Mutating a minibinder against a Rokubacteria luciferase domain protein

The target is a luciferase domain-containing protein from unclassified Candidatus Rokubacteria.

Target sequence: MAARLNEALGGWSGVRITPMFGRWGYFVGETLFACFPLKEKERDLWIRLSTDDQARALRGGRIRPHRRFARRGWVELDVEAPEDVSRALAWLRRAHALASRTARIDEHKEA

Starting binder sequence: MSEFARRIRRRAEFVLDKVAEDPDNREVIRRAIDEAEDLAERLERRGGSSEKLLEVIELILMMLYYIQGTPSRAEYVRSAIRKLKRYLEALERQ

A model of the two together, with the target as the first chain:
Amino acid sequence: MAARLNEALGGWSGVRITPMFGRWGYFVGETLFACFPLKEKERDLWIRLSTDDQARALRGGRIRPHRRFARRGWVELDVEAPEDVSRALAWLRRAHALASRTARIDEHKEA
Amino acid sequence: MSEFARRIRRRAEFVLDKVAEDPDNREVIRRAIDEAEDLAERLERRGGSSEKLLEVIELILMMLYYIQGTPSRAEYVRSAIRKLKRYLEALERQ
């Protein structure tokens, strides 16, 4: 599943993929917006959402608040099959958009 | 950054320094987690907090939880700490 996520996200604007702390980290600039386990048997994808998007994601019942970082917009969902990747991409796009807004502000400010 | 946020940043750097001194000590790691969680909570409670500083503290906590549960080489931990300290230093220039 990690290979499918990396392939899908690798084409997105500004995305940098690097291993971090036992996970693939998905960044725009220095902003982490998602991460997924390196270990094959682990399946919990972490996604950072705005407060509004987090509330919407949690209503669906397939997504749970992050065990440690929920107050910061993070959620968890299991990705075990290709259809799970497809379902996750909608939320990952929203996380990517949020991170891209932060990265654009920093880039403009530094320019 | 506010004087409050500067104090939090310096405490986060101190947490990282303590871990770097003894990176395979479970008690040091546990205390570092407790301190980093307190720092994040203080920033959130204060309001007007730097979002970027909170993001770096999140990365610090992700590293700490990882090394708490997974035996890690001291070199790996110290390298991660150097990167996280560079992120903290970059915030000072903002």

All structures and binding changes described here come from computational prediction, not from measurement.

1. The first candidate carries L61K and Y66F, both in binder helix 3. L61 rests against target F69, and Y66 against the target's F21–G22 loop. It scores far below the starting design, which remains the running best. K61 still reaches F69 but brings a positive charge near target R72, while F66 moves over to target M20, R23, C35 and W46. The binder shifts and gains salt bridges to target R68 and R71, but its M62 and Y76 lose hold of F21. Charge repulsion and the loosened grip on that loop are both plausible causes.

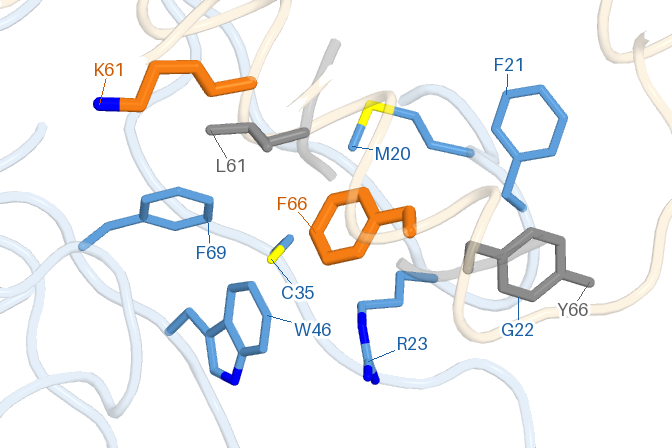
Y66F and L61K with target F21, G22, W46 and F69, showing old side chains in gray, new ones in orange and target residues in blue. The close-ups each come from a single predicted structure, whose polar contacts are dashed; the text goes by what most predictions agree on, which may be fewer bonds.

2. Y66T and Y76W replace both tyrosines at the target's F21 loop, where Y76, from helix 4, hydrogen-bonds to the backbone. Predicted affinity is much lower than for the running best, and the model cannot place the binder reliably. Threonine may be too short to cover the loop, and tryptophan lacks the hydroxyl of Y76.

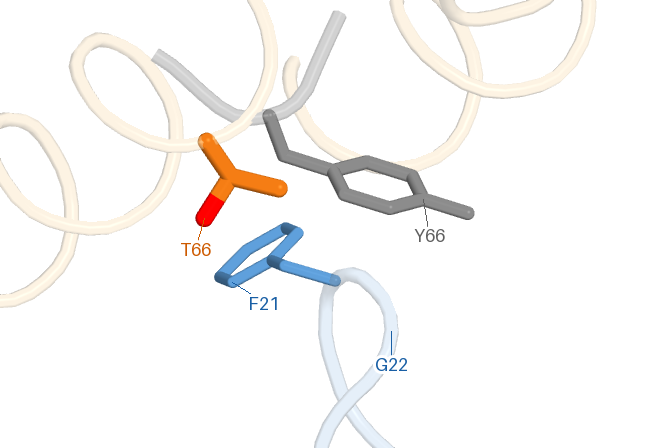
Y66T beside target F21 and G22.

3. Next come E58L and L59T in helix 3. E58 forms a salt bridge with target R72 and a hydrogen bond with target W74, and L59 touches target L32. The pair is predicted to be very harmful, leaving no dependable binding pose. Leucine can make neither of the glutamate's polar bonds, a likely cost, though L59T may contribute too.

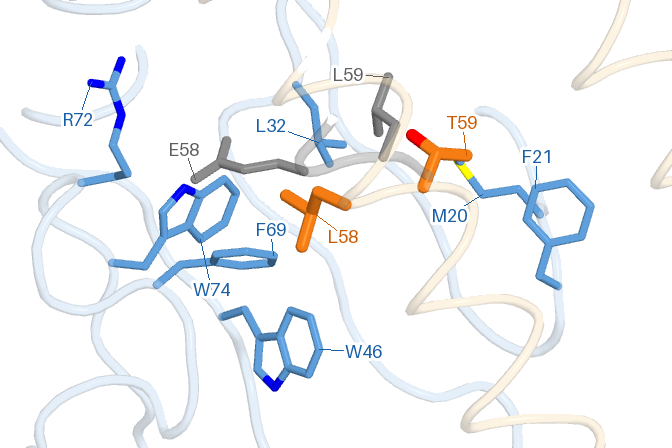
E58L and L59T near target L32, F69, R72 and W74.

4. This candidate combines E41Q, M63E and Q94E. M63 in helix 3 lies against target F21, whereas E41 in helix 2 has no lasting contact and the terminal Q94 only grazes target E110. In silico it underperforms the running best by a wide margin, and its placement is uncertain. M63E is the natural suspect, since it puts a charge where a nonpolar side chain met an aromatic ring.

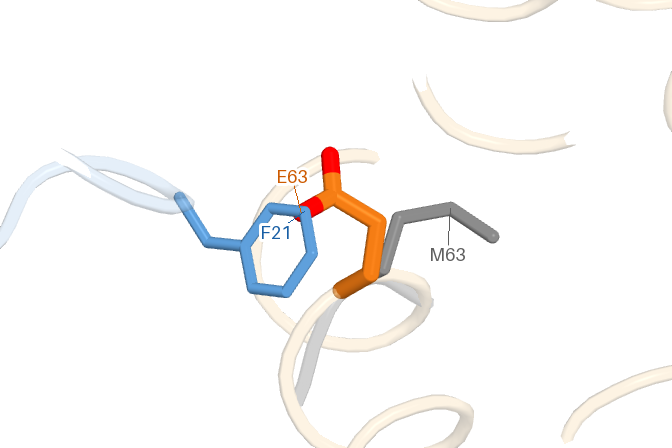
M63E beside target F21, with the variant superimposed on the earlier design's pose.

5. E44W, M62L and M63V are tried together. E44 in helix 2 pairs with target R71 and R72, M62 nestles among target F21, L32, W46, F69 and W74, and M63 adjoins F21. The result is a far poorer predicted binder than the running best, with no trustworthy pose. Branched side chains may fit this aromatic surface less well than flexible methionines, and the salt bridges of E44 are forfeited as well.

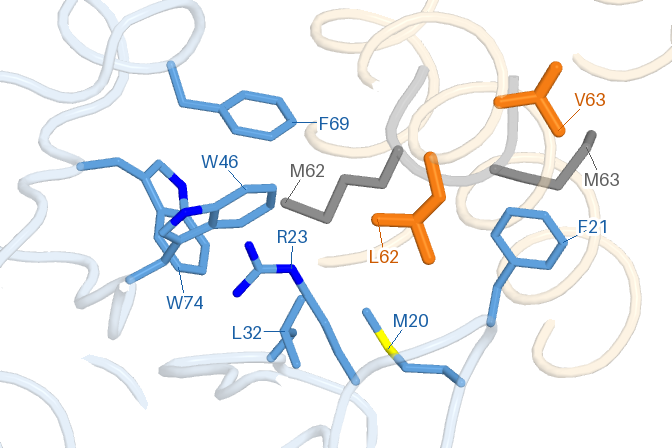
M62L and M63V among target F21, L32, W46, F69 and W74.

6. L54A and E55Q alter neighbors in helix 3. L54 leans on target R72, with a backbone hydrogen bond to it, and E55 forms a salt bridge with target R48. This candidate scores above the starting design and becomes the running best, so both mutations are carried forward. A54 hardly reaches R72, and Q55 hydrogen-bonds to target T31. Alanine may give R72 room to settle among the binder's acids, and R48 still has binder E51 as a partner, but the two mutations' effects cannot be separated.

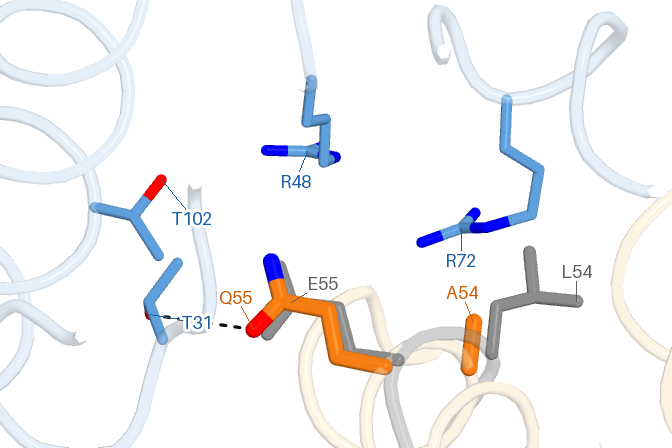
E55Q and L54A with target T31, R48 and R72.

7. L59F, L61M and M62Y rework the nonpolar middle of helix 3. L59 now touches target M20 and L32, L61 meets target F69, and M62 sits in the target's aromatic cluster. Predicted affinity falls far below that of the running best, and no convincing complex emerges. Two added rings may overcrowd a surface already lined with large side chains.

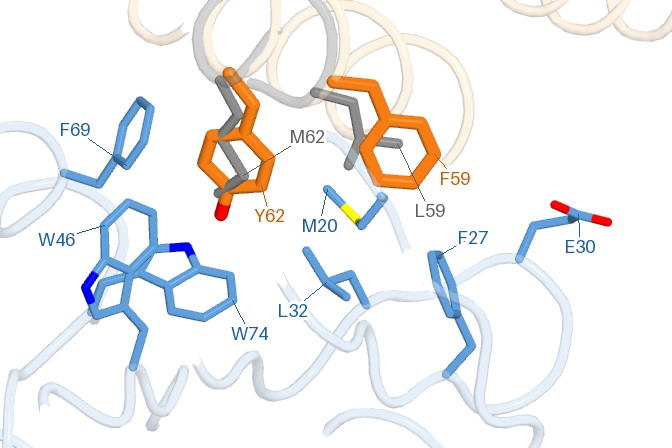
M62Y and L59F near target M20, L32, W46, F69 and W74.

8. The mutations here are E58N, L59A and A80M. E58 engages target F69, R72 and W74, L59 covers target M20 and L32, and A80 in helix 4 just brushes target F21. The candidate scores much worse than the running best, and its docking is unresolved. As in candidate 3, position 58 loses its charge while 59 shrinks, so either could be responsible, and methionine at 80 may also crowd F21.

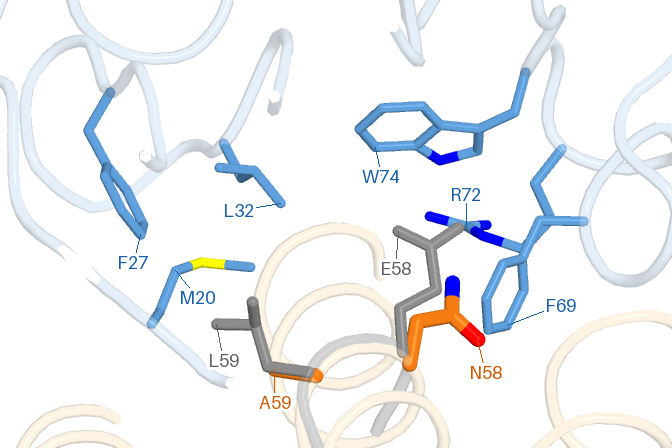
E58N and L59A near target L32, R72 and W74, with the variant overlaid on the earlier design's pose.

9. Y65D replaces a helix 3 ring lying against target R68 and F69, and Y76L removes the hydroxyl that bonds to the target's F21 backbone. Together they are predicted to be strongly harmful. D65 and binder E37 form salt bridges with R68, but L76 finds no stable partner, binder M62 leaves F21, and binder Q55 loses its bond to target T31. The new charge pairs apparently cannot replace what the tyrosines provide.

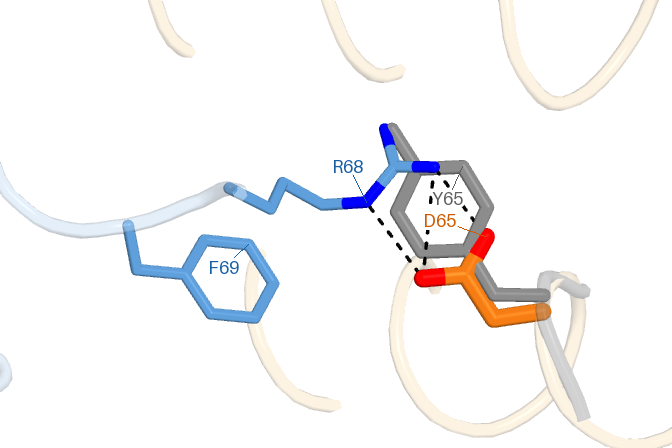
Y65D beside target R68 and F69.

10. E51D shortens the helix 3 acid that bridges target R48 and R72, while Y76N changes the tyrosine bonded to the target's F21 backbone. This is a much poorer predicted binder than the running best. Neither new residue keeps a consistent contact. Both retain polar groups, which suggests that reach matters as well as chemistry.

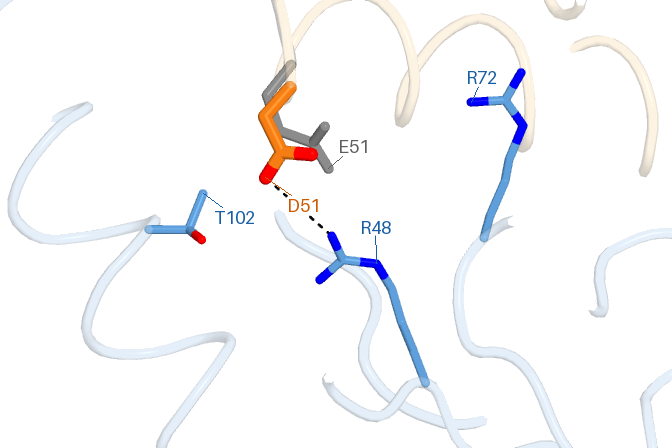
E51D with target R48, R72 and T102.

11. E44W and E51W exchange two acids for tryptophans. E44 pairs with target R71, and E51 with target R48 and R72. The candidate scores below the running best. W44 lies along R71 and hydrogen-bonds to its backbone, and W51 turns to target T102 and D106. Binder E41 takes over the pairing with R71, and binder Q55 switches from target T31 to the target's L32 backbone. The added packing probably falls short of repaying the lost salt bridges.

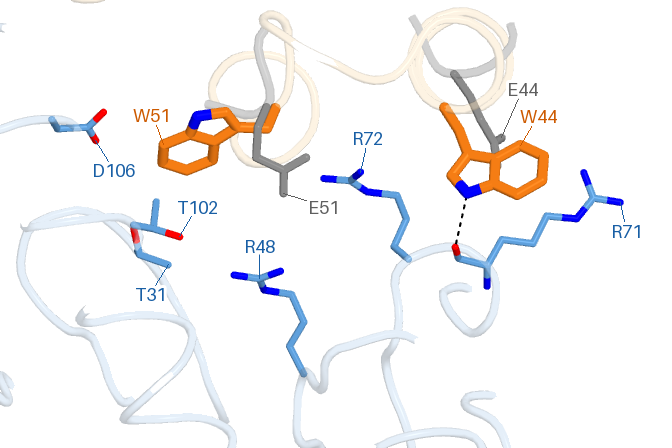
E51W and E44W among target R48, R71, R72, T102 and D106.

12. M63N, Y65S and Y66F all fall late in helix 3. M63 contacts target F21, Y65 target R68 and F69, and Y66 target F21 and G22. The running best greatly outperforms this candidate in silico, and the model finds no reliable way to seat it. Small polar residues at 63 and 65 would give up nonpolar contact with both target loops, and Y66F also appeared in the unsuccessful candidate 1.

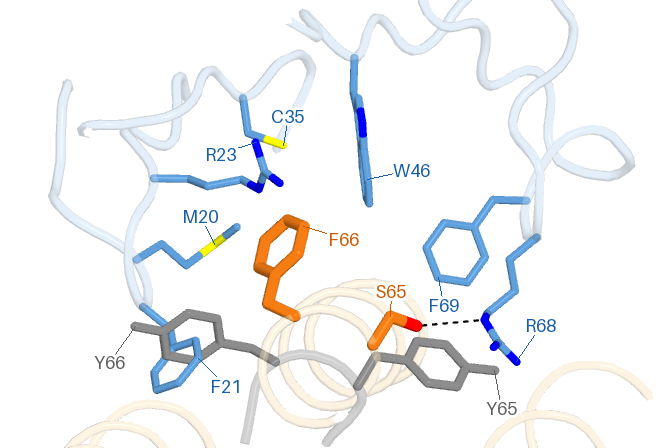
Y66F and Y65S near target F21, W46, R68 and F69.

13. Q55H, Y65D and Y87W come next. Q55 hydrogen-bonds to target T31, Y65 lies against target R68 and F69, and Y87 in helix 4 touches target E30. Predicted affinity is lower than for the running best. H55 contacts target T31 and L32 and bonds to the L32 backbone, W87 meets target F27 and bonds to E30, and D65 and binder E37 pair with R68. These new contacts do not explain the decline, though losing the ring against F69, as in candidate 9, might.

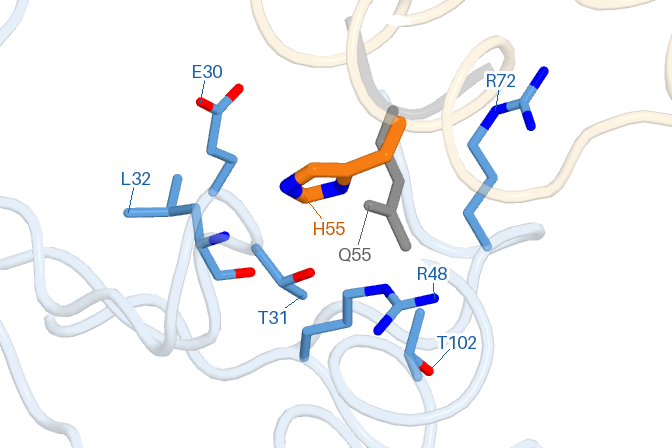
Q55H with target E30, T31, L32 and R48.

14. This candidate has A54H, Q55L and Y66N. A54 scarcely meets target R72, Q55 bonds to target T31, and Y66 covers target F21 and G22. It scores far below the running best. H54 presses against R72, L55 touches T31 and target R48 without a hydrogen bond, and N66 keeps only F21. That ring also trades binder M62 for binder L59 and A80. Renewed bulk at 54, the lost bond and reduced loop coverage could each contribute.

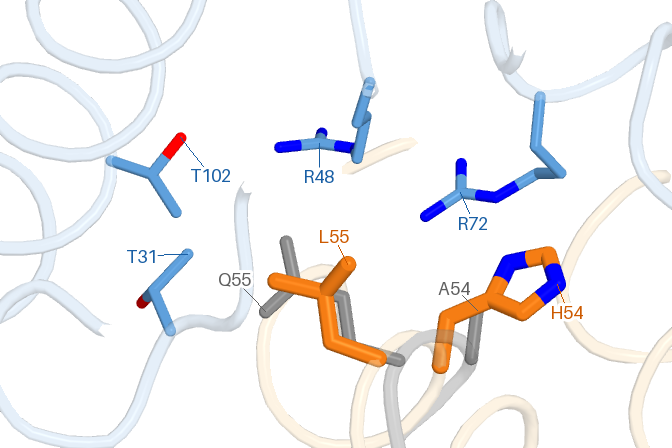
Q55L and A54H beside target T31, R48 and R72.

15. E58W, M62V and Y66M change the acid bound to target R72 and W74, the methionine in the target's aromatic cluster, and the tyrosine on its F21 loop. Predicted affinity drops sharply against the running best. W58 touches target F69 and R72 without polar bonds, V62 reaches only target L32 and F69, and M66 moves to the site F66 took in candidate 1. The binder slides again, gaining salt bridges to target R68 and R71 while binder E51 and Y76 lose their partners. The repeated shift suggests that Y66 helps set the binder's position.

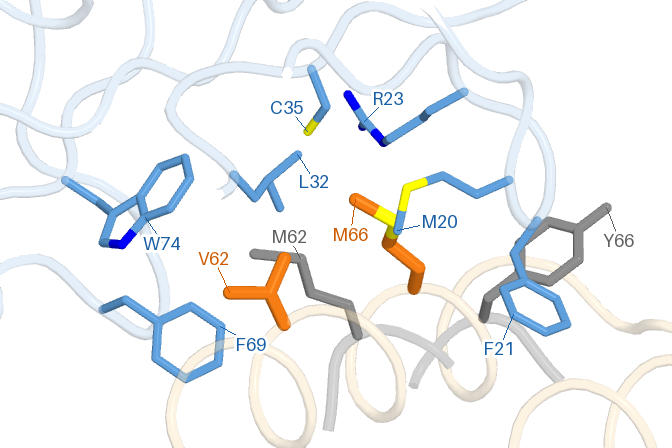
M62V and Y66M among target M20, F21, R23, L32 and F69.

16. K52R, L59K and Y87K each introduce a basic side chain. K52 in helix 3 pairs with target D106, L59 touches target M20 and L32, and Y87 rests on target E30. This candidate is a better predicted binder and becomes the running best, with all three mutations carried forward. R52 keeps the D106 salt bridge, K59 lies along target F27 and hydrogen-bonds to the E30 backbone, and K87 pairs with the E30 side chain. Binder E37 also pairs with target R68, and binder A80 closes on target F21. Positive charge likely suits this acidic edge, with lysine's long stem preserving some packing at 59, although no single mutation can be credited.

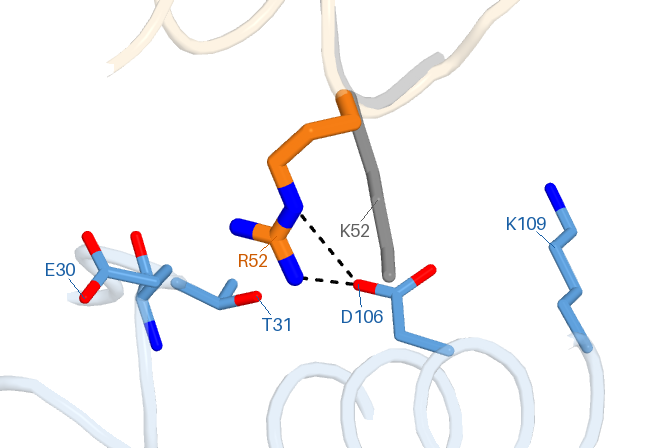
K52R with target E30, T31, D106 and K109.

17. F4T, M63A and E92M are tested together. Only M63 has a persistent contact, with target F21, while F4 in helix 1 and E92 in helix 4 have none. The candidate badly underperforms the running best in silico. It adopts a different pose in which A63 merely skims target F69, and T4 and M92 remain unengaged. Losing support for F21 is a plausible cause, though the distant mutations could affect the binder's fold.

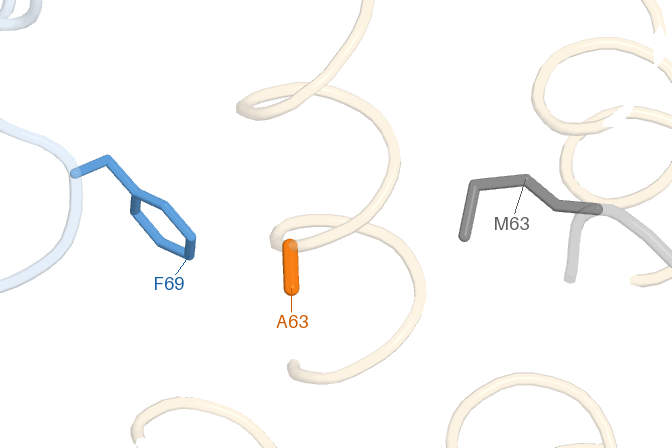
M63A near target F69, with the old binder superimposed on the new pose.

The best design overall is candidate 16, which carries K52R, L54A, E55Q, L59K and Y87K. It is a far better predicted binder than the starting design, and its interface is modelled with confidence.

Final binder sequence: MSEFARRIRRRAEFVLDKVAEDPDNREVIRRAIDEAEDLAERLERRGGSSERLAQVIEKILMMLYYIQGTPSRAEYVRSAIRKLKRKLEALERQ

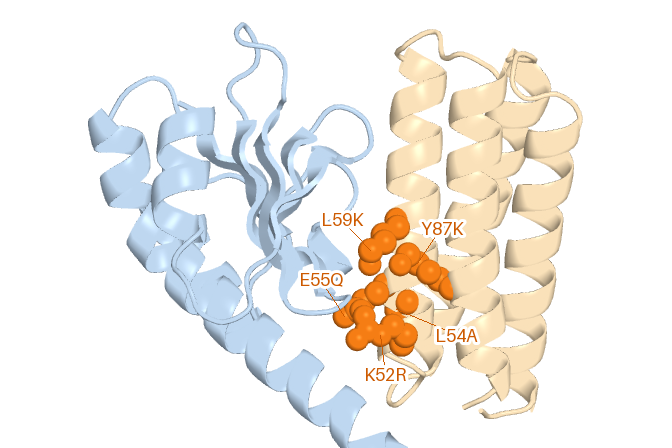
The final complex, with the target in pale blue, the binder in pale orange and the side chains that differ from the start as orange spheres.

Against this target, the predictions favor a nonpolar center on helix 3, surrounded by matched charges. Binder M62 fits among target L32, W46, F69 and W74, while L61 and Y65 cover F69. The target's F21 loop is held by binder M63, Y66, a small A80 and the hydrogen bond from Y76. Every candidate that alters M62, M63, Y65, Y66 or Y76 scores lower, though always alongside other mutations.

Around that center, the predictions favor glutamates at binder 51 and 58 for target R48, R72 and W74, with binder E37 and E44 facing target R68 and R71. They favor basic residues at binder 52, 59 and 87 toward target D106 and E30, a small residue at 54, and a glutamine at 55 that can bond to target T31. They disfavor shortening or neutralizing the key glutamates, placing a positive charge near target R72, and putting charged, branched or bulky residues in place of the central methionines. Extra peripheral salt bridges do not rescue candidates that loosen the hold on target F21.